Interviewer: What is the target?

Designer: Methylated-DNA--protein-cysteine methyltransferase, a repair protein that transfers alkyl groups from damaged guanine onto one of its own cysteines.

Interviewer: We start with a minibinder of 67 residues.

The target sequence is: MKNANVYTIMPSKLGDVTLQANEEGLLGIWFETCTTKPDELGTEQASHPVLKQASVELNEYFDGNRQSFDVPLAAKGTDFQKQVWKALTTIPFGETWSYQELANAIGNPKAVRAVGLANGKNPISVIVPCHRVIGKSGKLTGYAGGLERKQALLKLEGIDV

The starting binder is: MSSEEKEEMEKILRELLRIVEILEDLLLKLPPGDEEGRDAVYEAINVIYDYMEEHAENFPFLREIFG

Folding the sequences together gives this model.
């Protein structure tokens, strides 16, 4: 009640996007068919400052006018998952990492499978750039918003896959 | 598999997921030089995920993880 969840839905060229936040920051960004989207979103409140900022920044990103994000993030997860998602935010726009590189970045180079699964559980699509992690062969694998959307995000960033 | 058997298996799989998440967090706490302990934790995580993945087709919450 005191830190109640709020949400809004914004249109995008990749379909409608659900944004969820609380007073600490953004909790999630999900495309329409995303498997990690929670059943309960809270109160619809497009006027909430975090949701307004995220909407503006996402629109700028989709228009090609933003490459990094300033909106505060408050994703929920285990300490391990949060370390993986934090490492994802260090992958520059227009670049990709392998799952091995992500495992190396968190100091656990043998944890490739656990890192890959944590990457797939990313609740904040786009802004935490899990789409920038691809398989060793260059093959697209594992994306909660669907492989078509992953391909489209990479293409927007100038990466042919 | 009966409805009751599937419910009980789901409880077991959810407990295994909780255990894996604890093991993953443990990787962050192990001393940097304890490679033997780190290797043991990696192996435990992988074995549990292998078992859970075998059931992914039959349990929607696992398809969300492994799909």
């Amino acid at each position: 009640m005191k830190n109640a969840n709020v949400y809004t839905i914004m249109p995008s060229k990749l379909g409608d996007v659900t944004l969820q936040a609380n007073e600490e920051g953004l909790l999630g960004i999900w495309f329409e068919t995303c498997t990690t989207k929670p059943d309960e979103l809270g109160t619809e409140q497009a006027s909430h400052p975090v949701l307004k900022q995220a909407s503006v920044e996402l629109n700028e990103y989709f228009d090609g006018n933003r490459q990094s994000f300033d909106v505060p993030l408050a994703a929920k997860g285990t300490d391990f998952q949060k370390q993986v998602w934090k490492a994802l935010t260090t992958i520059p726009f227009g670049e990709t990492w392998s799952y091995q590189e992500l495992a190396n970045a968190i100091g656990n180079p043998k944890a490739v499978r656990a890192v890959g699964l944590a990457n797939g559980k990313n609740p904040i699509s786009v802004i935490v750039p899990c789409h920038r992690v691809i398989g060793k062969s260059g093959k697209l694998t594992g994306y909660a918003g669907g492989l078509e959307r992953k391909q489209a995000l990479l293409k927007l960033e100038g990466i042919d896959v | 598999m009966s409805s009751e058997e599937k419910e009980e298996m789901e409880k077991i799989l959810r407990e295994l997921l909780r255990i894996v998440e604890i093991l993953e967090d443990l990787l962050l706490k192990l001393p940097p030089g304890d490679e033997e302990g780190r290797d043991a934790v990696y192996e435990a995580i992988n074995v549990i995920y292998d078992y859970m993945e075998e059931h992914a087709e039959n349990f929607p919450f696992l398809r969300e993880i492994f799909g």

Where does it sit?

Designer: Its first helix lies by the target's Thr78, Asp79 and Phe80. Its second runs along the target from Asn108 to Leu117, and its third also reaches Leu117. All structures here are computed models, and every outcome is a prediction drawn from them, not a measurement.

Interviewer: The first variant makes E24M, R38Y and N46Q. What do those binder residues touch?

Designer: Glu24 rests against the target's Phe80 and Ala114, Arg38 hydrogen-bonds to Asn108, and Asn46 grazes Arg113. The variant ranks far lower than the start. It has no reliable placement on the target, so I can't single out an edit.

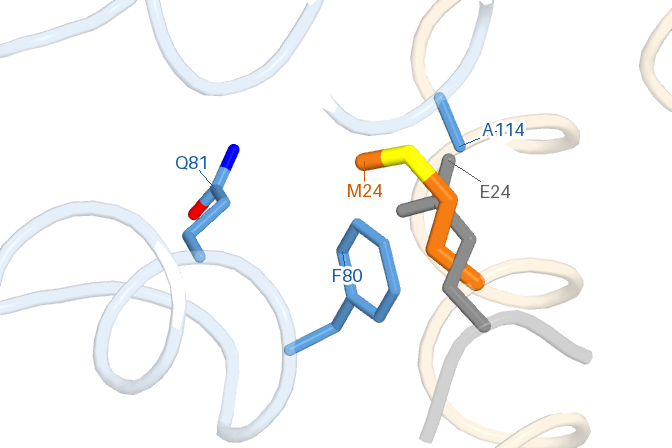
E24M near the target's Phe80, Gln81 and Ala114, with the old side chain gray, the new one orange and target residues blue. Here and below, any dashes link polar atoms that lie close in one sampled model; some don't hold up in repeat predictions, and the text doesn't count them.

Interviewer: What about E21D, R38E and F66L?

Designer: Besides Arg38, these change Glu21, which lies against the target's Thr78, and Phe66, against Leu117. The set is predicted to be tolerated, ranking about level, and isn't kept. Asp21 adds a hydrogen bond to Gln81 and a salt bridge to Lys121. Leu66 stays on Leu117 and makes a backbone bond to Gly142, while Glu38 has no lasting contact. Gains and losses may cancel.

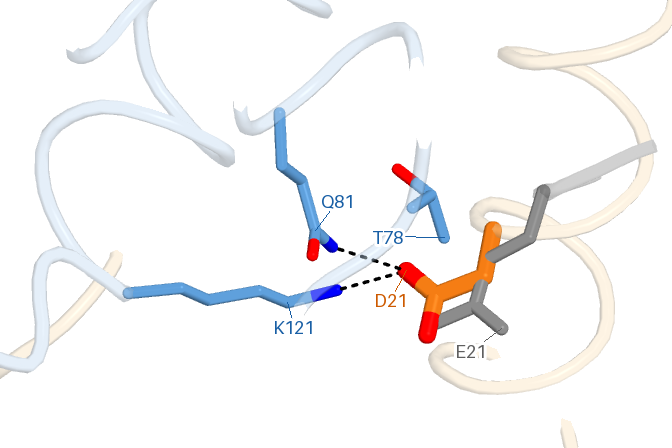
E21D with the target's Thr78, Gln81 and Lys121.

Interviewer: And E21Q, D50E and F66M?

Designer: Glu21 and Phe66 touch Thr78 and Leu117 as before, and Asp50, in the second helix, pairs with the target's Arg113. This comes out behind in the prediction. Yet Gln21 hydrogen-bonds to Gln81, Glu50 keeps the salt bridge and Met66 still meets Leu117, so the contacts don't explain the drop.

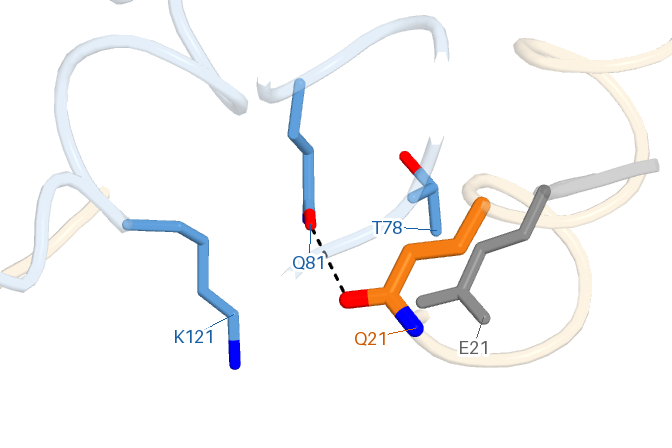
E21Q with the target's Thr78, Gln81 and Lys121.

Interviewer: How do E24K, R38L and E64A fare?

Designer: They replace Glu24 by Phe80 and Ala114, Arg38 by Asn108, and third-helix Glu64, which just brushes the target's Thr35. The variant is far inferior by the score, with no trustworthy pose. A lysine might suit those nonpolar neighbours poorly, but it doesn't come alone.

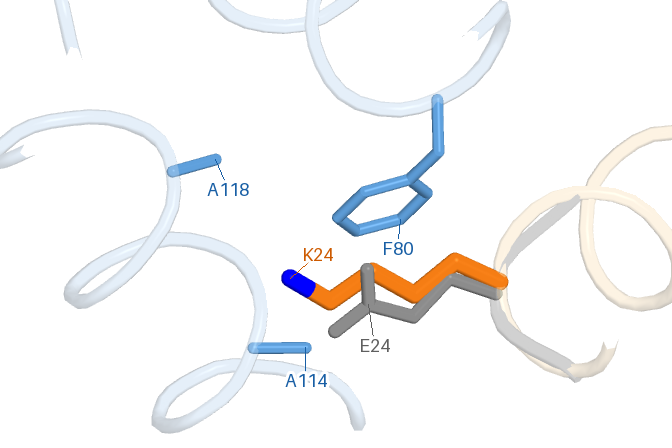
E24K laid onto the earlier design's pose, with the target's Phe80, Ala114 and Ala118.

Interviewer: Suppose we make E24Y, D50S and E64R.

Designer: That alters the Phe80 and Ala114 contact, the partner of Arg113 and the light touch on Thr35. It is predicted to be very damaging, and the binder's position becomes uncertain. Tyrosine may be too bulky, and serine cannot form a salt bridge.

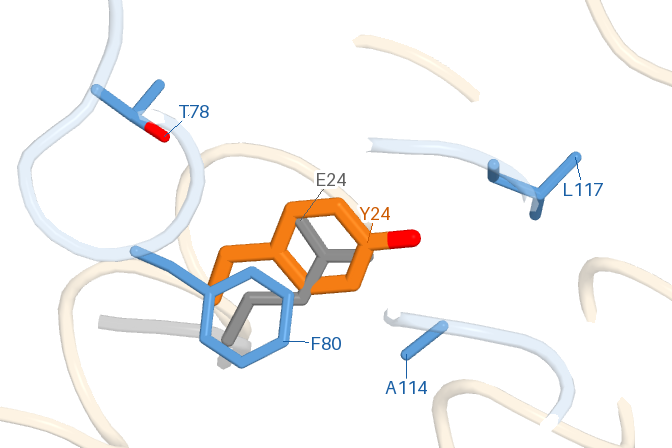
E24Y with the target's Thr78, Phe80, Ala114 and Leu117.

Interviewer: What if E24K comes with E64Q and F66G?

Designer: The old residues meet Phe80 and Ala114, Thr35, and Leu117, respectively. This ranks far lower, again without a dependable pose. Glycine leaves no side chain to cover Leu117. I also suspect limited room at position 24, though none of these variants isolates it.

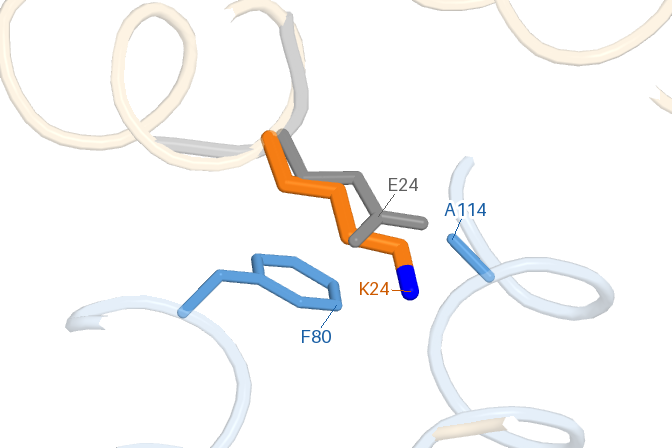
E24K laid onto the earlier design's pose, with the target's Phe80 and Ala114.

Interviewer: What does I65L do alone?

Designer: Ile65, in the third helix, makes only glancing contact with the target's Leu117 and Lys121. The edit is predicted to be advantageous, giving a new best design so far. Leu65 settles against Lys121, so its different branching probably fits the hydrocarbon part of the lysine better in this pose.

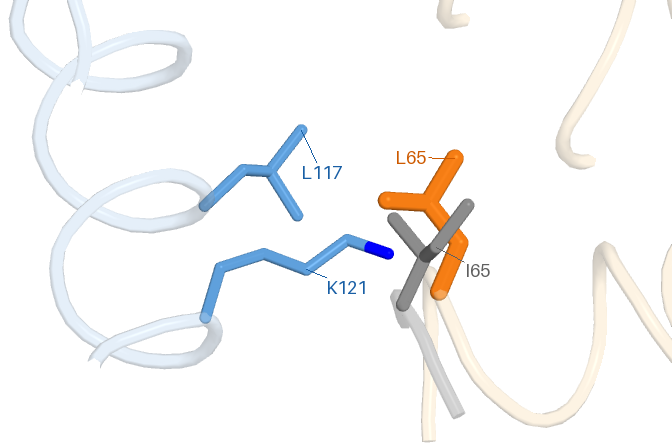
I65L with the target's Leu117 and Lys121.

Interviewer: With Leu65 carried forward, how about D25E?

Designer: Asp25, in the first helix, hydrogen-bonds to the backbone of the target's Asp79 and Phe80, despite the like charge on Asp79. The variant comes out far behind in the prediction. Glu25 keeps those bonds and adds one to Thr78, while the binder's Tyr42 loses its packing against Asn108. The extra carbon may shift the binder; added contacts don't guarantee a better fit.

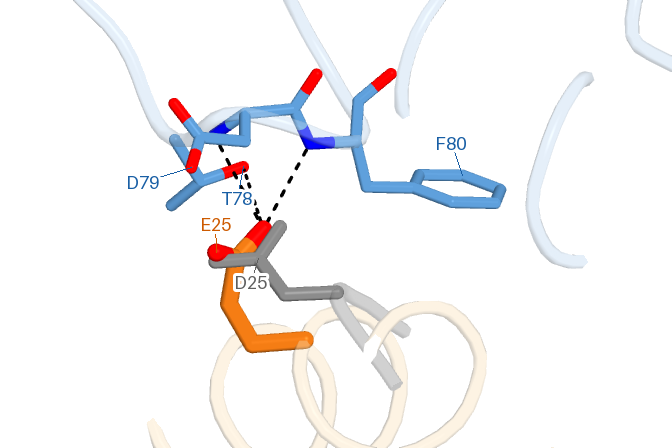
D25E with the target's Thr78, Asp79 and Phe80.

Interviewer: Take E21N, D39S and F66M.

Designer: Glu21 touches Thr78, Phe66 touches Leu117, and Asp39, in the second helix, forms a salt bridge with the target's Lys110. The result ranks far lower than the best design so far, with no convincing placement. Removing both acids may cost attraction to this lysine- and arginine-bearing surface.

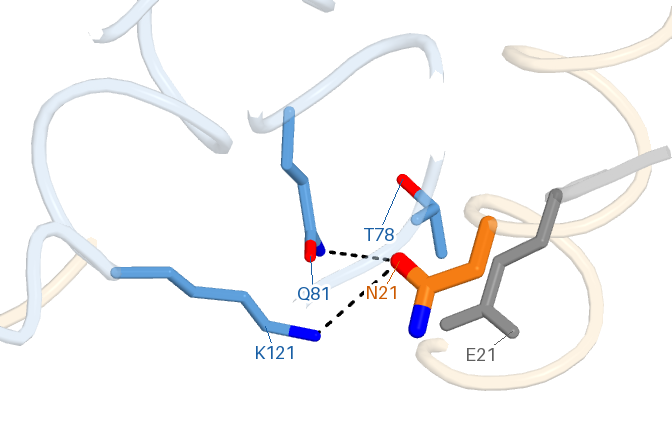
E21N with the target's Thr78, Gln81 and Lys121.

Interviewer: And E21K, E24I and D25Q together?

Designer: These are the first helix's acids facing Thr78, Phe80 and Ala114, and the Asp79 and Phe80 backbone. The combination is predicted to be highly damaging. No firm pose emerges. Lys21 could repel the target's Lys121, and glutamine may not reproduce aspartate's short backbone bonds.

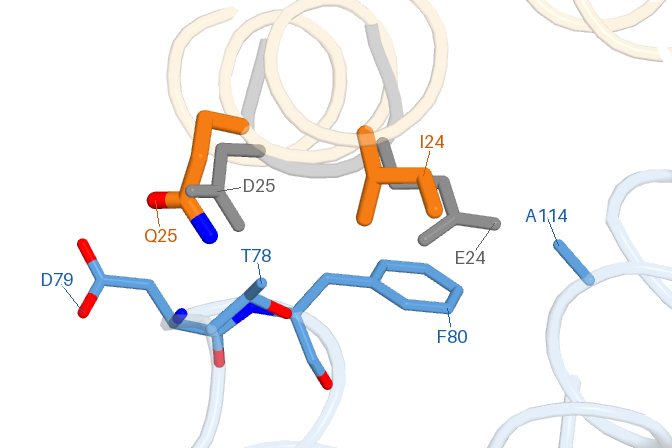
D25Q and E24I laid onto the earlier design's pose, with the target's Thr78, Asp79, Phe80 and Ala114.

Interviewer: What happens with R38Q, D39Y and F66W?

Designer: The originals contact the target's Asn108, Lys110 and Leu117, in that order. By the score this is far inferior, and its placement is unreliable. Losing the partner for Lys110 or adding bulky rings could be responsible.

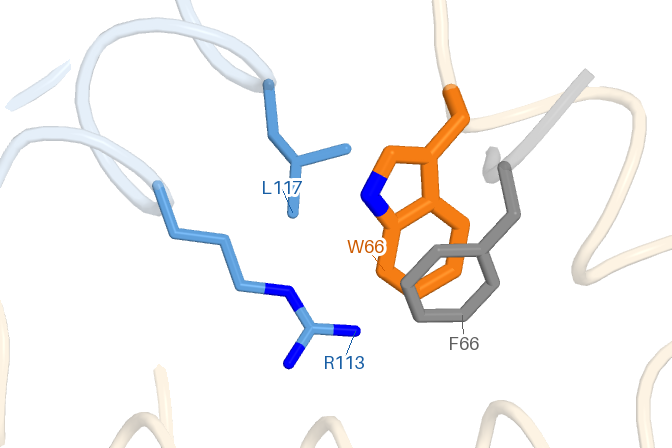
F66W laid onto the earlier design's pose, with the target's Arg113 and Leu117.

Interviewer: How about L28M by itself?

Designer: Leu28, in the first helix, nestles against the target's Asp79, Phe80 and Gln83. The variant ranks far lower. Met28 touches the same residues, so the contacts give no clear cause. Elsewhere, links both form and break, including loss of the binder's Glu53 salt bridge to Arg113. Compact, branched leucine may simply fit better than flexible methionine.

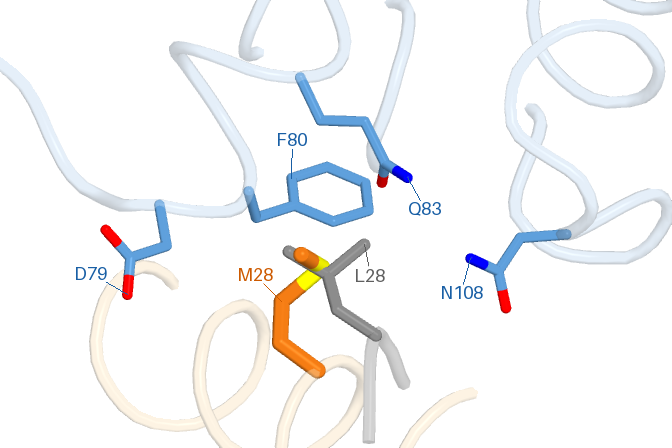
L28M with the target's Asp79, Phe80, Gln83 and Asn108.

Interviewer: And Y42W?

Designer: Tyr42, in the second helix, hydrogen-bonds to the target's Asn108 and lies against it, Lys110 and Ala111. This single edit comes out far behind in the prediction, leaving no credible pose. Tryptophan is larger and lacks the hydroxyl, so it probably can't reproduce that mix of fit and bonding.

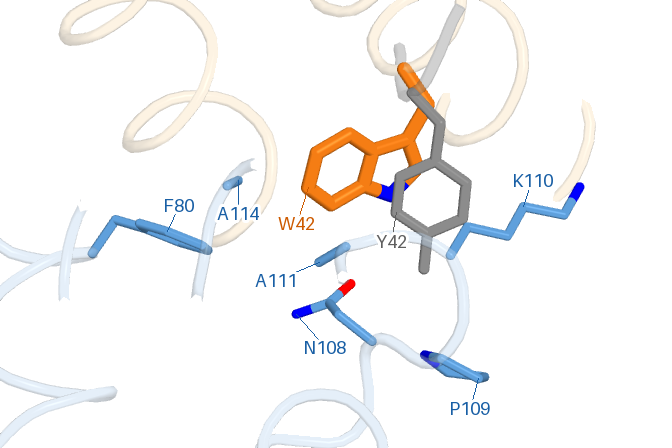
Y42W with the target's Phe80, Asn108, Pro109, Lys110, Ala111 and Ala114.

Interviewer: What do you make of E21D, E24A and L65I?

Designer: Glu21 sits by Thr78, Glu24 by Phe80 and Ala114, and Leu65 by Lys121. The variant ranks far higher and becomes the best design so far, with all its edits retained.

Asp21 bonds to Gln81 and pairs with Lys121, Ala24 touches Phe80, and the restored Ile65 now meets Leu117, Gly120 and Lys121. The binder's Leu17 and Val20 gain contact with Leu117, and Ile45 with Ala114, although the Glu53 salt bridge goes. My inference is that a small, uncharged residue at 24 lets the surfaces close together, but that edit isn't tested alone.

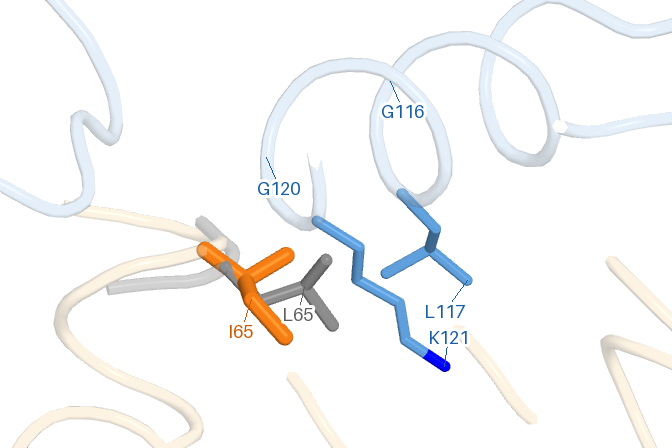
L65I, with the old binder laid onto the new pose, beside the target's Gly116, Leu117, Gly120 and Lys121.

Interviewer: From there, what about L17Q, D25K and F66L?

Designer: Leu17 and Phe66 both cover Leu117, Phe66 also makes a backbone bond to Gly142, and Asp25 holds the Asp79 and Phe80 backbone. The set is predicted to be severely damaging, with no settled pose. Lysine can't accept Asp25's hydrogen bonds, and glutamine puts a polar group against a nonpolar one; either could contribute.

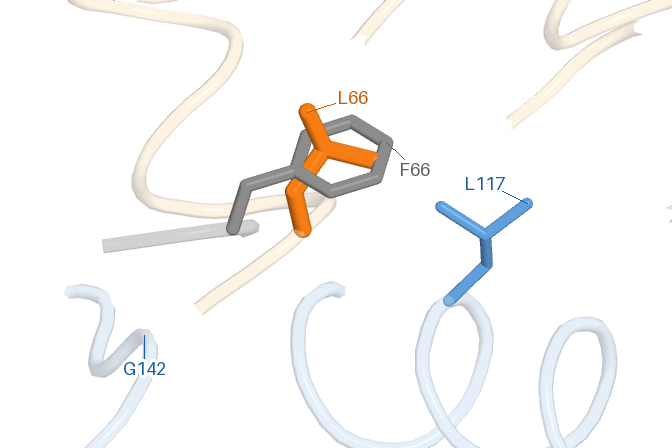
F66L laid onto the earlier design's pose, with the target's Leu117 and Gly142.

Interviewer: And S3E, D21E and F66M?

Designer: Ser3 has no persistent target contact, Asp21 engages Gln81 and Lys121, and Phe66 meets Leu117 and Gly142. This is superior by the score and takes over as the best design so far. Glu3 stays clear of the target, Glu21 keeps both partners, and Met66 keeps Leu117 but loses the Gly142 bond. The contacts don't account for the gain, and F66M also appears in lower-ranked variants.

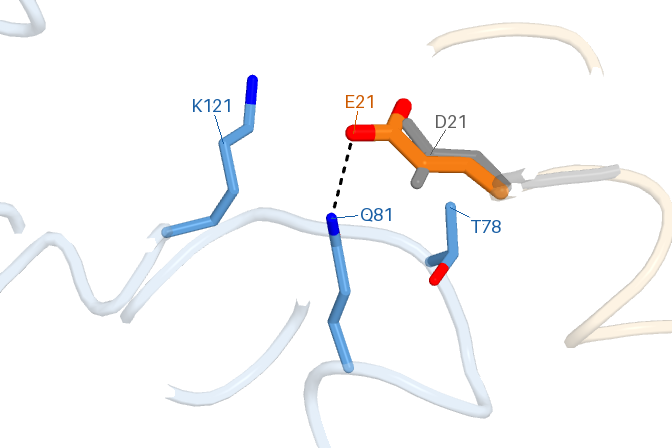
D21E with the target's Thr78, Gln81 and Lys121.

Interviewer: What about D25E, L27F and F61L on that design?

Designer: Asp25 bonds to the Asp79 and Phe80 backbone, Leu27 skims the target's Phe80, Asn108 and Ala111, and Phe61 skims Thr35. The variant ranks far lower and is set aside. Glu25 again adds Thr78, Phe27 presses on Phe80 and Ala111, and Leu61 stays marginal. Meanwhile Leu28 loses Gln83 and Met66 loses Leu117. D25E is a likely contributor, given its earlier result alone.

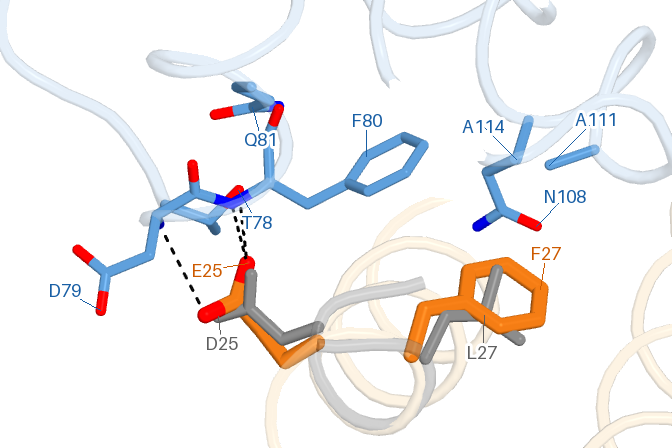
D25E and L27F with the target's Thr78, Asp79, Phe80, Gln81, Asn108, Ala111 and Ala114.

Interviewer: Which design is best overall?

Designer: The one from the S3E, D21E and F66M variant. Positions 21 and 65 have returned to their original residues, leaving S3E, E24A and F66M as the net edits. It ranks far higher than the start, with a confidently predicted interface.

Its sequence is: MSEEEKEEMEKILRELLRIVEILADLLLKLPPGDEEGRDAVYEAINVIYDYMEEHAENFPFLREIMG

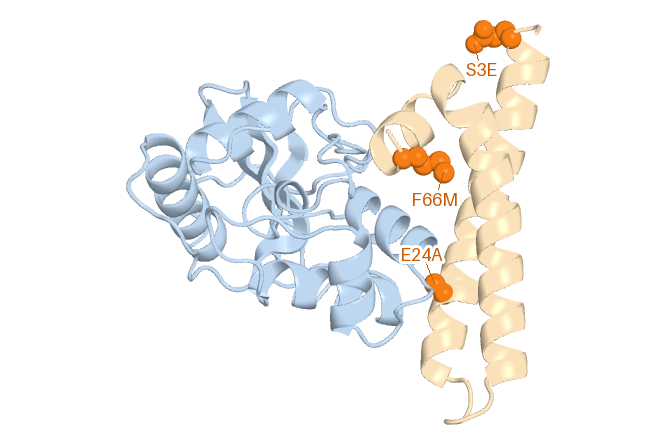
The whole final complex, with the target pale blue, the binder pale orange and side chains that differ from the start as orange spheres.

Interviewer: So what does this target want from a binder?

Designer: The predictions favor nonpolar cover for the target's Leu117, supplied by the binder's Leu17, Val20, Tyr49, Ile65 and Met66, with Ile45 on Ala114. Beside Phe80 they favor a small alanine at 24; every variant with a larger replacement there ranks far lower, though always with other edits.

Around that patch, the best model pairs binder acids with target bases: position 21 with Lys121, Asp39 with Lys110 and Asp50 with Arg113. The binder's Glu64 hydrogen-bonds to the target's Thr35 and, through the backbone, Tyr143.

The clearest evidence comes from single edits. The predictions favor short Asp25 on the Asp79 and Phe80 backbone, branched Leu28 beside it, and Tyr42 at Asn108. Avoid lengthening or enlarging those side chains, since even chemically similar replacements are predicted to be very damaging.